An antibody Fv against the TFIIH subunit TFB5

The binder covered a surface of β-strands and neighboring helices on general transcription and DNA repair factor IIH subunit TFB5 from Dothideomycetes. This surface offered an exposed strand edge and a patch of nonpolar side chains, bordered by lysines and a glutamate. All structures and binding changes described here were computed, and none was measured.

Target sequence: MVKAIKGVLVKCDASIKSMLVQIDSQNNNDFIIEEMDEEHLLVKETKINELKSRLNSLMKSKLKEPESSDSE

Starting Fv: VH: EVQLVQSGAEVKKPGASVKVSCKASGYTFTDGDMHWVRQAPGQGLEWIGYIDPEDGETTYARKFQGRVTMTADTSTSTVYMELSSLRSEDTAVYYCARSTIESDTGIDYWGQGTLVTVSS VL: DVQVTQSPSSLSASVGDRVTITCRSSQSDPIITFEPILSWYLHKPGKAPQLLIYENSKRASGVPDRFSGSGSGTDFTLTISSLQPEDFATYYCQQYLLSLITFGQGTKVEIK

Predicted starting complex, target first:
């Protein structure tokens, strides 16, 4: 029998959700099963660690860039 | 009627292994995952892991990785749990228990329990 | 390793009392929360545990209306709206998260 893909509900604020959706779209939609609402996503269980790693990288890069740009 | 009938009580010495059986009846054996849960004297419930009897795939709690092996025999509708390198803190009643058919997240039918005593 | 913490460990109550038991998932990530799926069980000595609530708030078959589950995120509650004599037992929450199951430590509900 075909087993259903296991998902976990992820809650995060809208800006973090936007980043997760960006990561997913850049990776053939391989992470997100469904966008639920403004602060919730259903994510493949087997992809959680990879998705968190990519989010951390993206957040680290954005924190450095906006701080420099927005000083004026 | 759903029934899970477990093998009888066991007494073991530290360092030994134990293998507990769980025979299922009253439902299609491959439709639900089989969990193992234990309760030590005076303690709460502790999840050990589960097996999908359709394909034999297992998931174990981190605490038991490397010491537990679960197997299923579809011809006898029986699940086995083997726990090795036994210690006194492994003394407990061991339950097999079936996943809810509607949802994989809960457990609805439980065996009668098997007391395993580990003492020198 | 995501634990689930149940409180109180015990309580004394009379028939007819409203009882609440809470369960908290111990997650430390400040940015995202994995929302567990909770089940609740009643356990009496010498008997197998009995499923009361699954999927956070759904009553299992044959479970009376006085039992209700609620909560989301990391905090969950079992409520018994009017305690009956048969409800004196130990109650466990059970977290399902990332294909793993964890039980709370239990709450013993005793007659006052």
């Amino acid at each position: 029998m075909v087993k259903a893909i296991k998902g976990v509900l992820v809650k995060c604020d809208a800006s973090i959700k936007s980043m997760l959706v960006q990561i997913d779209s850049q990776n053939n939609n391989d992470f997100i099963i469904e966008e639920m609402d403004e602060e919730h996503l259903l994510v493949k269980e087997t992809k959680i660690n990879e998705l968190k790693s990519r989010l951390n990288s993206l957040m680290k890069s954005k924190l450095k860039e906006p701080e420099s740009s927005d000083s004026e | 009627e759903v029934q899970l009938v477990q093998s009888g009580a066991e007494v073991k010495k530290p360092g030994a292994s134990v293998k507990v059986s769980c025979k299922a009846s009253g439902y299609t054996f491959t439709d639900g995952d089989m969990h193992w849960v234990r309760q030590a004297p005076g303690q709460g419930l502790e999840w050990i892991g589960y097996i999908d009897p359709e394909d034999g795939e297992t998931t174990y709690a981190r605490k038991f990785q490397g010491r537990v092996t679960m197997t299923a025999d579809t011809s006898t509708s029986t699940v086995y749990m083997e726990l090795s390198s036994l210690r006194s803190e492994d003394t407990a009643v061991y339950y097999c228990a079936r996943s809810t058919i509607e949802s994989d997240t809960g457990i609805d039918y439980w065996g009668q329990g098997t007391l395993v005593t580990v003492s020198s | 390793d995501v634990q689930v913490t149940q409180s109180p460990s015990s309580l004394s109550a009379s028939v007819g009392d409203r009882v609440t038991i809470t369960c908290r998932s111990s997650q430390s990530d400040p940015i995202i929360t994995f929302e567990p799926i909770l089940s609740w069980y009643l356990h009496k000595p010498g008997k197998a545990p009995q499923l009361l609530i699954y999927e956070n708030s759904k009553r299992a078959s044959g479970v009376p209306d006085r039992f209700s589950g609620s909560g989301s995120g990391t905090d969950f509650t079992l409520t018994i709206s009017s305690l009956q004599p048969e409800d004196f037992a130990t109650y466990y929450c059970q977290q399902y998260l990332l294909s793993l199951i964890t039980f709370g430590q239990g709450t013993k509900v005793e007659i006052k």

Binder residues are marked heavy or light and numbered sequentially along each chain, rather than by an antibody scheme. In the starting model, light T33 and light E35 of CDR-L1 formed backbone hydrogen bonds with target K11 and L9, while nearby side chains covered the nonpolar patch. CDR-L3 met target V8 and E45, and CDR-H2 made polar contacts with target K3 and K6.

1. Light Y96→T shortened a CDR-L3 residue that only grazed target K6 and E45. Placed in the starting design, it shifted predicted binding unfavorably, and the start remained the running best. The threonine could not be positioned reliably, so the contacts left the loss unexplained.

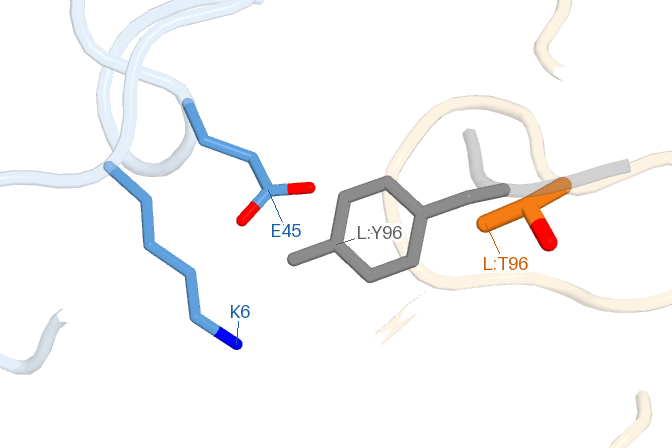
Light Y96→T, with the old side chain in gray, the new one in orange, and target K6 and E45 in blue. The close-ups each come from a single predicted structure, whose polar contacts are dashed; the text goes by what most predictions agree on, which may be fewer bonds.

2. Light I31→Y put an aromatic ring in CDR-L1 where isoleucine had rested against target I16 and M59. Predicted binding after the substitution was stronger, and the mutant became the running best. Tyrosine kept both contacts and also reached target L55, suggesting that the larger side chain covered this nonpolar helical surface more fully.

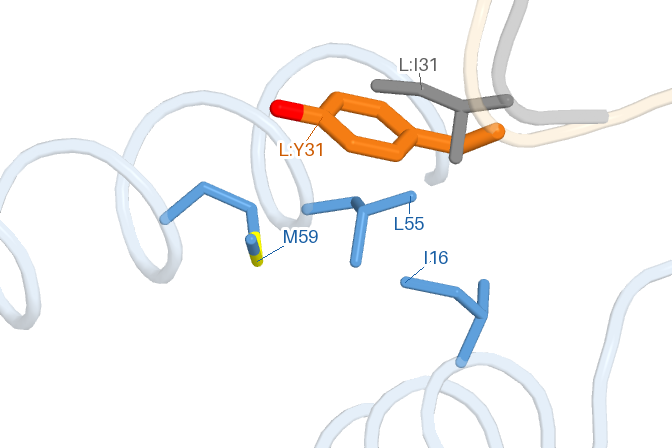
Light I31→Y beside target I16, L55 and M59.

3. Light L98→R introduced a positive charge at a CDR-L3 position that lay against target V8. The computed affinity declined sharply, and leucine was retained. Arginine gave up that contact and hydrogen-bonded to target N49, but came close to the like charge of target K52. Light S99 also lost its backbone hydrogen bond to target E45. Repulsion and lost contacts probably outweighed the new polar interactions.

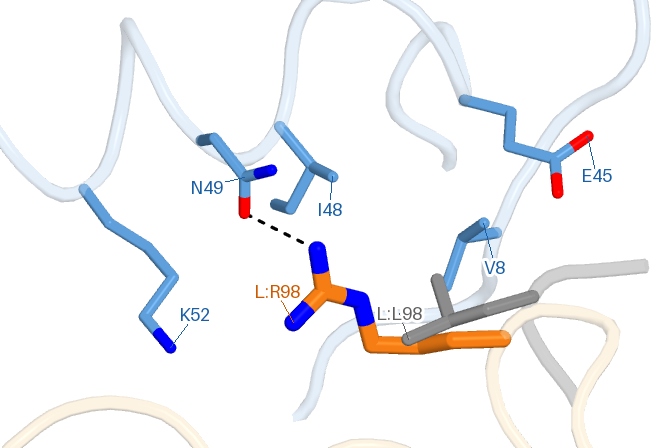
Light L98→R with target V8, E45, I48, N49 and K52.

4. Light E35→L replaced a glutamate that paired with the backbone of target L9, lay across L9, K11 and H40, and hydrogen-bonded to the histidine. The model expected binding to rise greatly, and the substitution was carried forward. Leucine lost target H40 but preserved the backbone bond and the contacts with L9 and K11. A nonpolar group may have suited the target's leucine and the hydrocarbon stem of its lysine, while avoiding the cost of stripping water from a carboxylate.

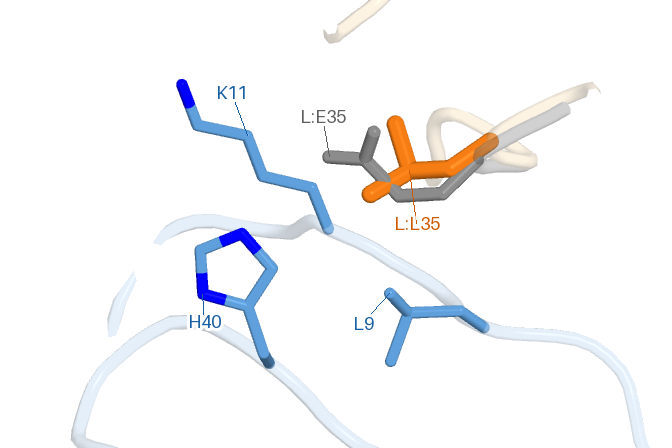
Light E35→L against target L9, K11 and H40.

5. Light S99→F exchanged a small CDR-L3 residue, hydrogen-bonded to target E45 through both backbone and side chain, for a bulky ring. By the model's estimate it probably impaired binding severely, and it was not kept. Phenylalanine leaned on target E45 and T46 without those bonds, and the salt bridge from heavy D55 to target K3 disappeared. Nonpolar contact seemed a poor replacement for hydrogen bonding to a carboxylate.

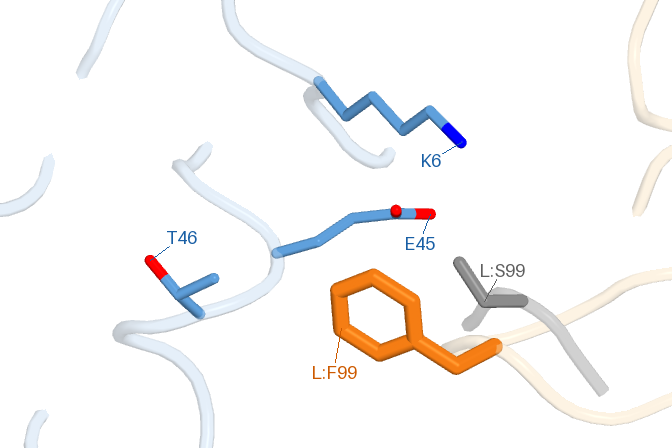
Light S99→F near target K6, E45 and T46.

6. Light Y31→F removed the hydroxyl from the ring covering target I16, L55 and M59. The mutant was predicted to bind on par with the running best, which kept its tyrosine. Phenylalanine touched the same residues, implying that the ring mattered and the hydroxyl added little.

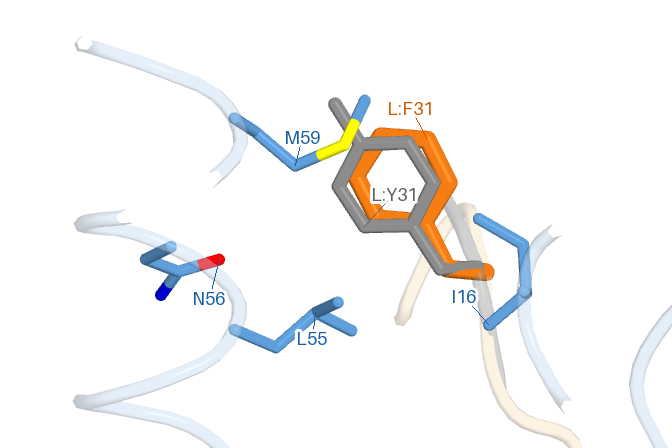
Light Y31→F with target I16, L55, N56 and M59.

7. Light S99→I put a branched hydrocarbon in place of the serine bonded to target E45. In the running best, it caused a large unfavorable shift in computed binding, so serine stayed. Isoleucine merely brushed target E45. Two differently shaped nonpolar residues had now lost the same hydrogen bonds, which pointed to those bonds as important, although added bulk could also have contributed.

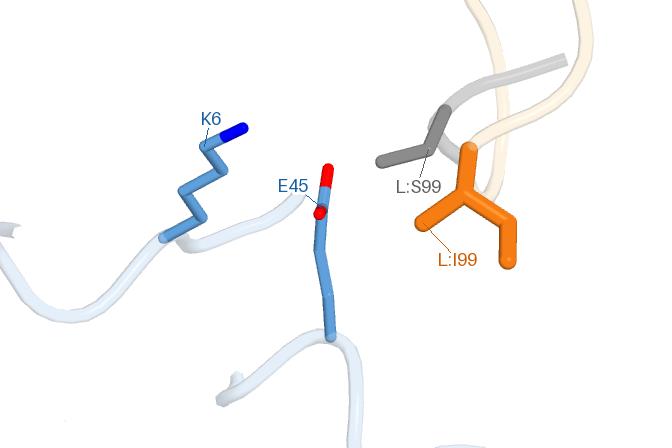
Light S99→I beside target K6 and E45.

8. Light L97→I moved the branch point of a CDR-L3 side chain in marginal contact with target V8. Modelled binding after the change was weaker, and the mutant was set aside. Isoleucine had no lasting contact with the target; elsewhere, light L98 gained target I48 and heavy D55 lost its bridge to target K3. These changes gave no clear explanation, though branching nearer the backbone may have disturbed the loop.

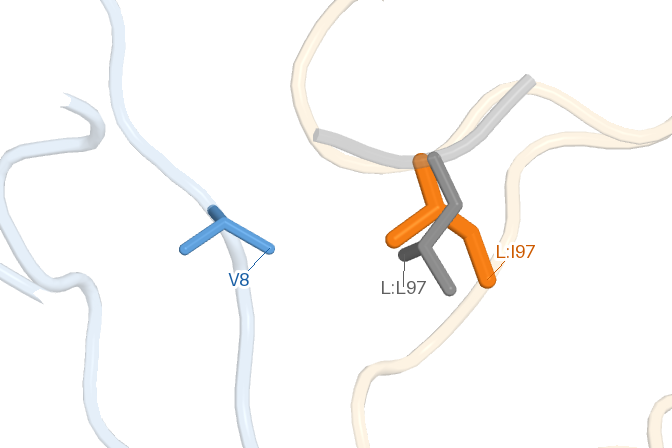
Light L97→I near target V8.

9. Light F34→L reduced a CDR-L1 side chain that spanned target V8, V10, I48 and K52. The predicted affinity improved, and this mutant became the running best. Leucine retained only target V8 and I48, but light I32 gained target C12 and K52 while leaving L55, and light L98 gained target E45. Salt bridges from light D29 to target K52 and from heavy D55 to target K3 were lost. The smaller residue perhaps let its neighbors settle more favorably, but the mixed changes did not establish a cause.

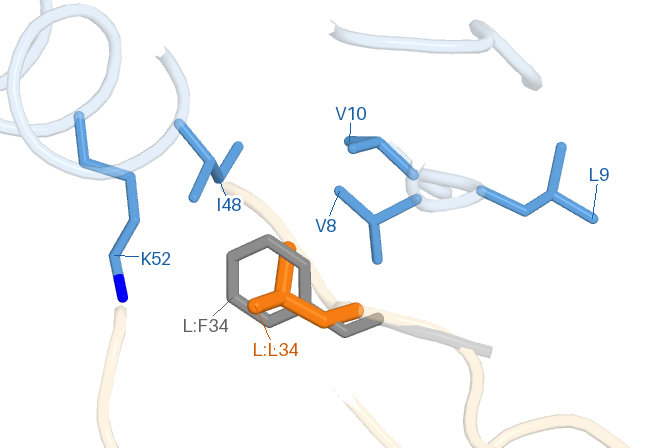
Light F34→L among target V8, L9, V10, I48 and K52.

10. Heavy Y50→G removed the side chain of a CDR-H2 residue that hydrogen-bonded to target K6. The model expected binding to hold, and the running best was unchanged. Glycine made no persistent contact, while heavy D55 regained its bridge to target K3. The tyrosine's bond may have been worth little, or the returning bridge may have offset its loss.

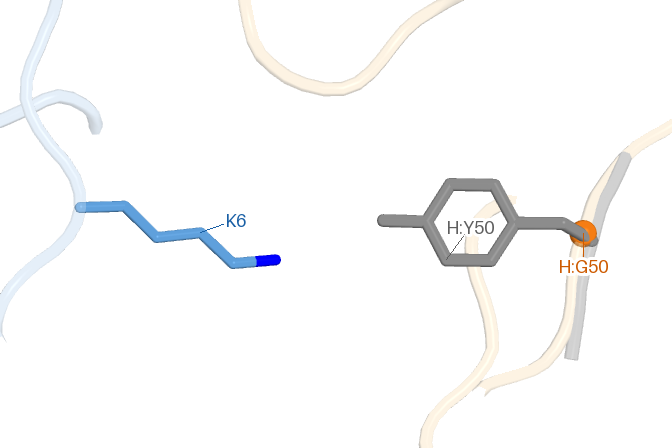
Heavy Y50→G beside target K6.

11. Heavy G32→A added a methyl group at a CDR-H1 position without stable target contact. According to the prediction, it probably made no difference to binding, and glycine remained. Alanine did not engage the target either, the likely reason for the indifference.

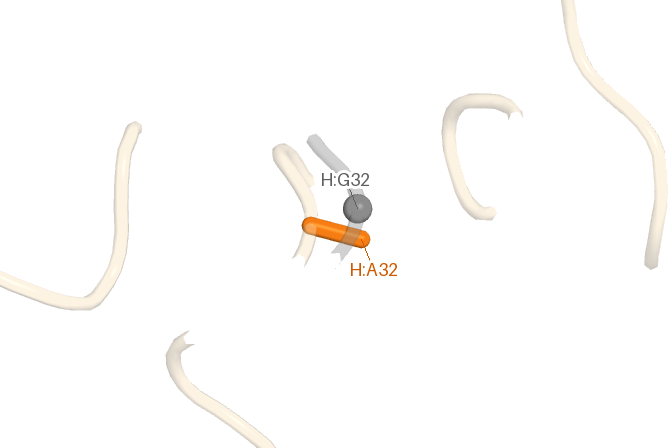
Heavy G32→A, with no target residue close enough to be drawn.

12. Light D29→N neutralized a CDR-L1 aspartate that by now only skimmed target K52. The mutant was expected to bind about as well as the running best and was not adopted. Asparagine touched that lysine just as faintly, and the bridge from heavy D55 to target K3 reappeared. With its own salt bridge already gone, the aspartate's charge apparently contributed little.

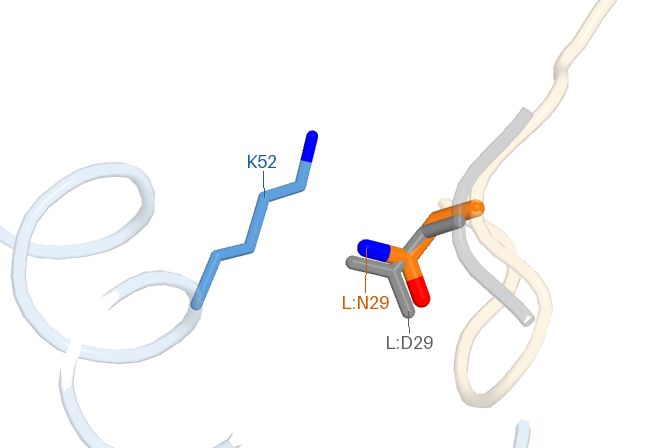
Light D29→N near target K52.

13. Light L100→R placed a charge on a CDR-L3 residue that had no regular partner on the target. Introduced into the running best, it left predicted binding about where it was, and leucine was kept. Arginine likewise found no partner, and a new salt bridge between heavy E57 and target K3 brought no evident benefit. This position presumably lay outside the working interface.

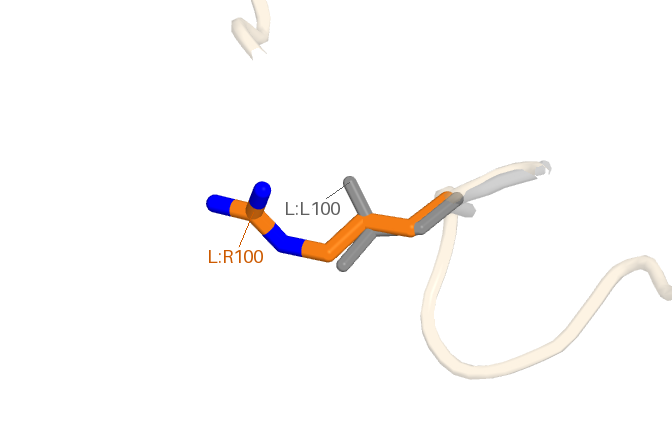
Light L100→R, with no target residue near enough to appear.

14. Light I32→L substituted an isomer for the CDR-L1 residue nestled against target V10, C12 and K52. Computed binding afterward was essentially the same, so isoleucine stayed. Leucine kept target V10 and C12 and traded K52 for L55, while light L34 reached target V10 and heavy D55 again bridged to target K3. The patch seemed to accept either aliphatic shape.

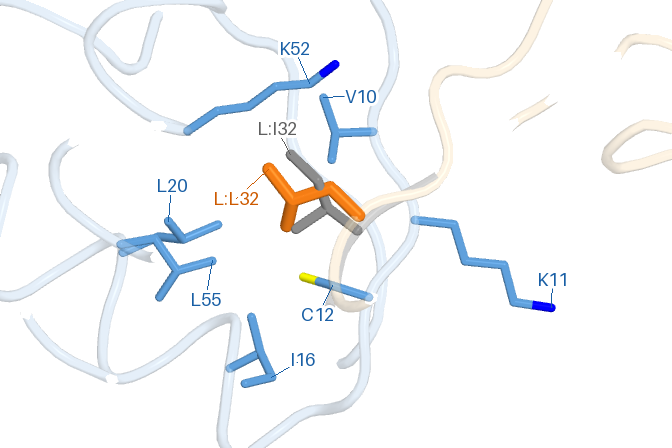
Light I32→L amid target V10, C12, K52, L55 and their neighbors.

15. Heavy I101→V trimmed a CDR-H3 side chain that made no sustained contact with the target. The modelled affinity held steady, and the running best stood. Valine also stayed clear of the target, consistent with a position that played little part in recognition.

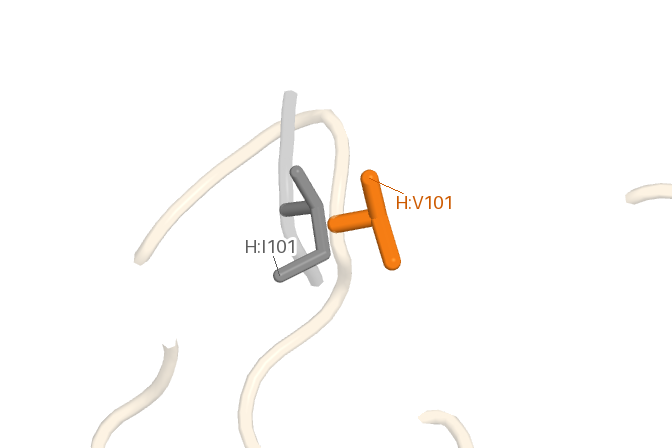
Heavy I101→V, with no target residue within drawing distance.

16. Light L98→F enlarged the leucine that now lay against target V8 and E45. The model expected binding to fall, and the substitution was dropped. Phenylalanine contacted target E45 and I48 but left V8, and light S99 lost a hydrogen bond it had been making to target K6. The ring may have fitted the strand surface less well and displaced the adjacent serine.

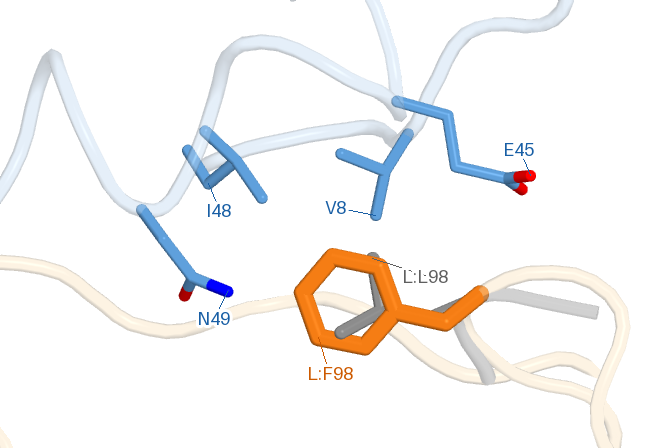
Light L98→F with target V8, E45, I48 and N49.

17. Light L98→H put a polar ring in place of the same leucine on target V8 and E45. The mutant was predicted to bind more weakly than the running best and was not retained. Histidine touched target E45 and I48 and hydrogen-bonded to the E45 backbone, while light S99 again lost its bond to target K6. Arginine, phenylalanine and histidine had all forfeited target V8, making that contact a plausible reason for the preference for leucine.

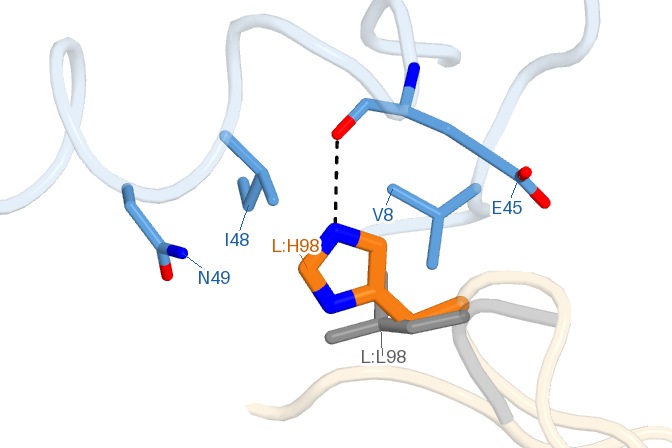
Light L98→H beside target V8, E45, I48 and N49.

The best design overall carried light I31→Y/F34→L/E35→L. It was predicted to bind far better than the start, and its interface was modelled with confidence.

Final Fv: VH: EVQLVQSGAEVKKPGASVKVSCKASGYTFTDGDMHWVRQAPGQGLEWIGYIDPEDGETTYARKFQGRVTMTADTSTSTVYMELSSLRSEDTAVYYCARSTIESDTGIDYWGQGTLVTVSS VL: DVQVTQSPSSLSASVGDRVTITCRSSQSDPYITLLPILSWYLHKPGKAPQLLIYENSKRASGVPDRFSGSGSGTDFTLTISSLQPEDFATYYCQQYLLSLITFGQGTKVEIK

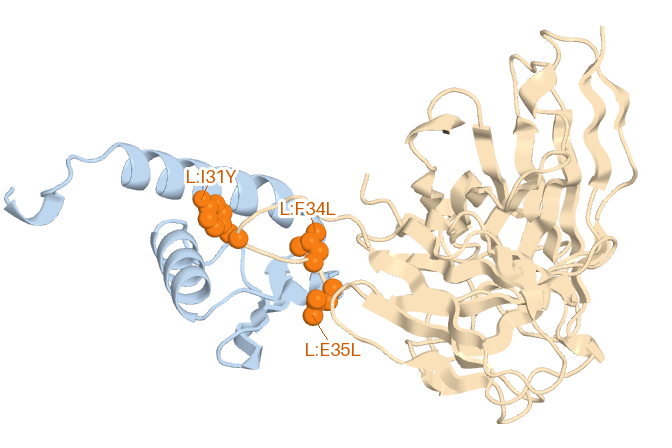
The final complex, with the target in pale blue, the binder in pale orange, and the side chains of light I31→Y/F34→L/E35→L as orange spheres.

The predictions favored an interface carried mainly by the light chain, with the backbones of light 33 and 35 paired to the target strand at K11 and L9. Around that pairing they favored an aromatic ring at light 31 over target I16, L55 and M59, and either isoleucine or leucine at light 32 against target V10 and C12. Leucine was preferred to phenylalanine at light 34, on target V8 and I48, and strongly preferred to glutamate at light 35, across target L9 and K11. In CDR-L3, the favored residues were leucine at light 98, covering target V8, and serine at light 99, hydrogen-bonded to target E45 and K6.

The model weighed most heavily against bulky nonpolar residues at light 99 and against arginine at light 98, near target K52. It also disfavored rings at light 98, threonine at light 96 and isoleucine at light 97, even though the last two positions scarcely met the target. The heavy-chain substitutions tested made little predicted difference, and salt bridges to target K3 came and went without reliably tracking the outcome.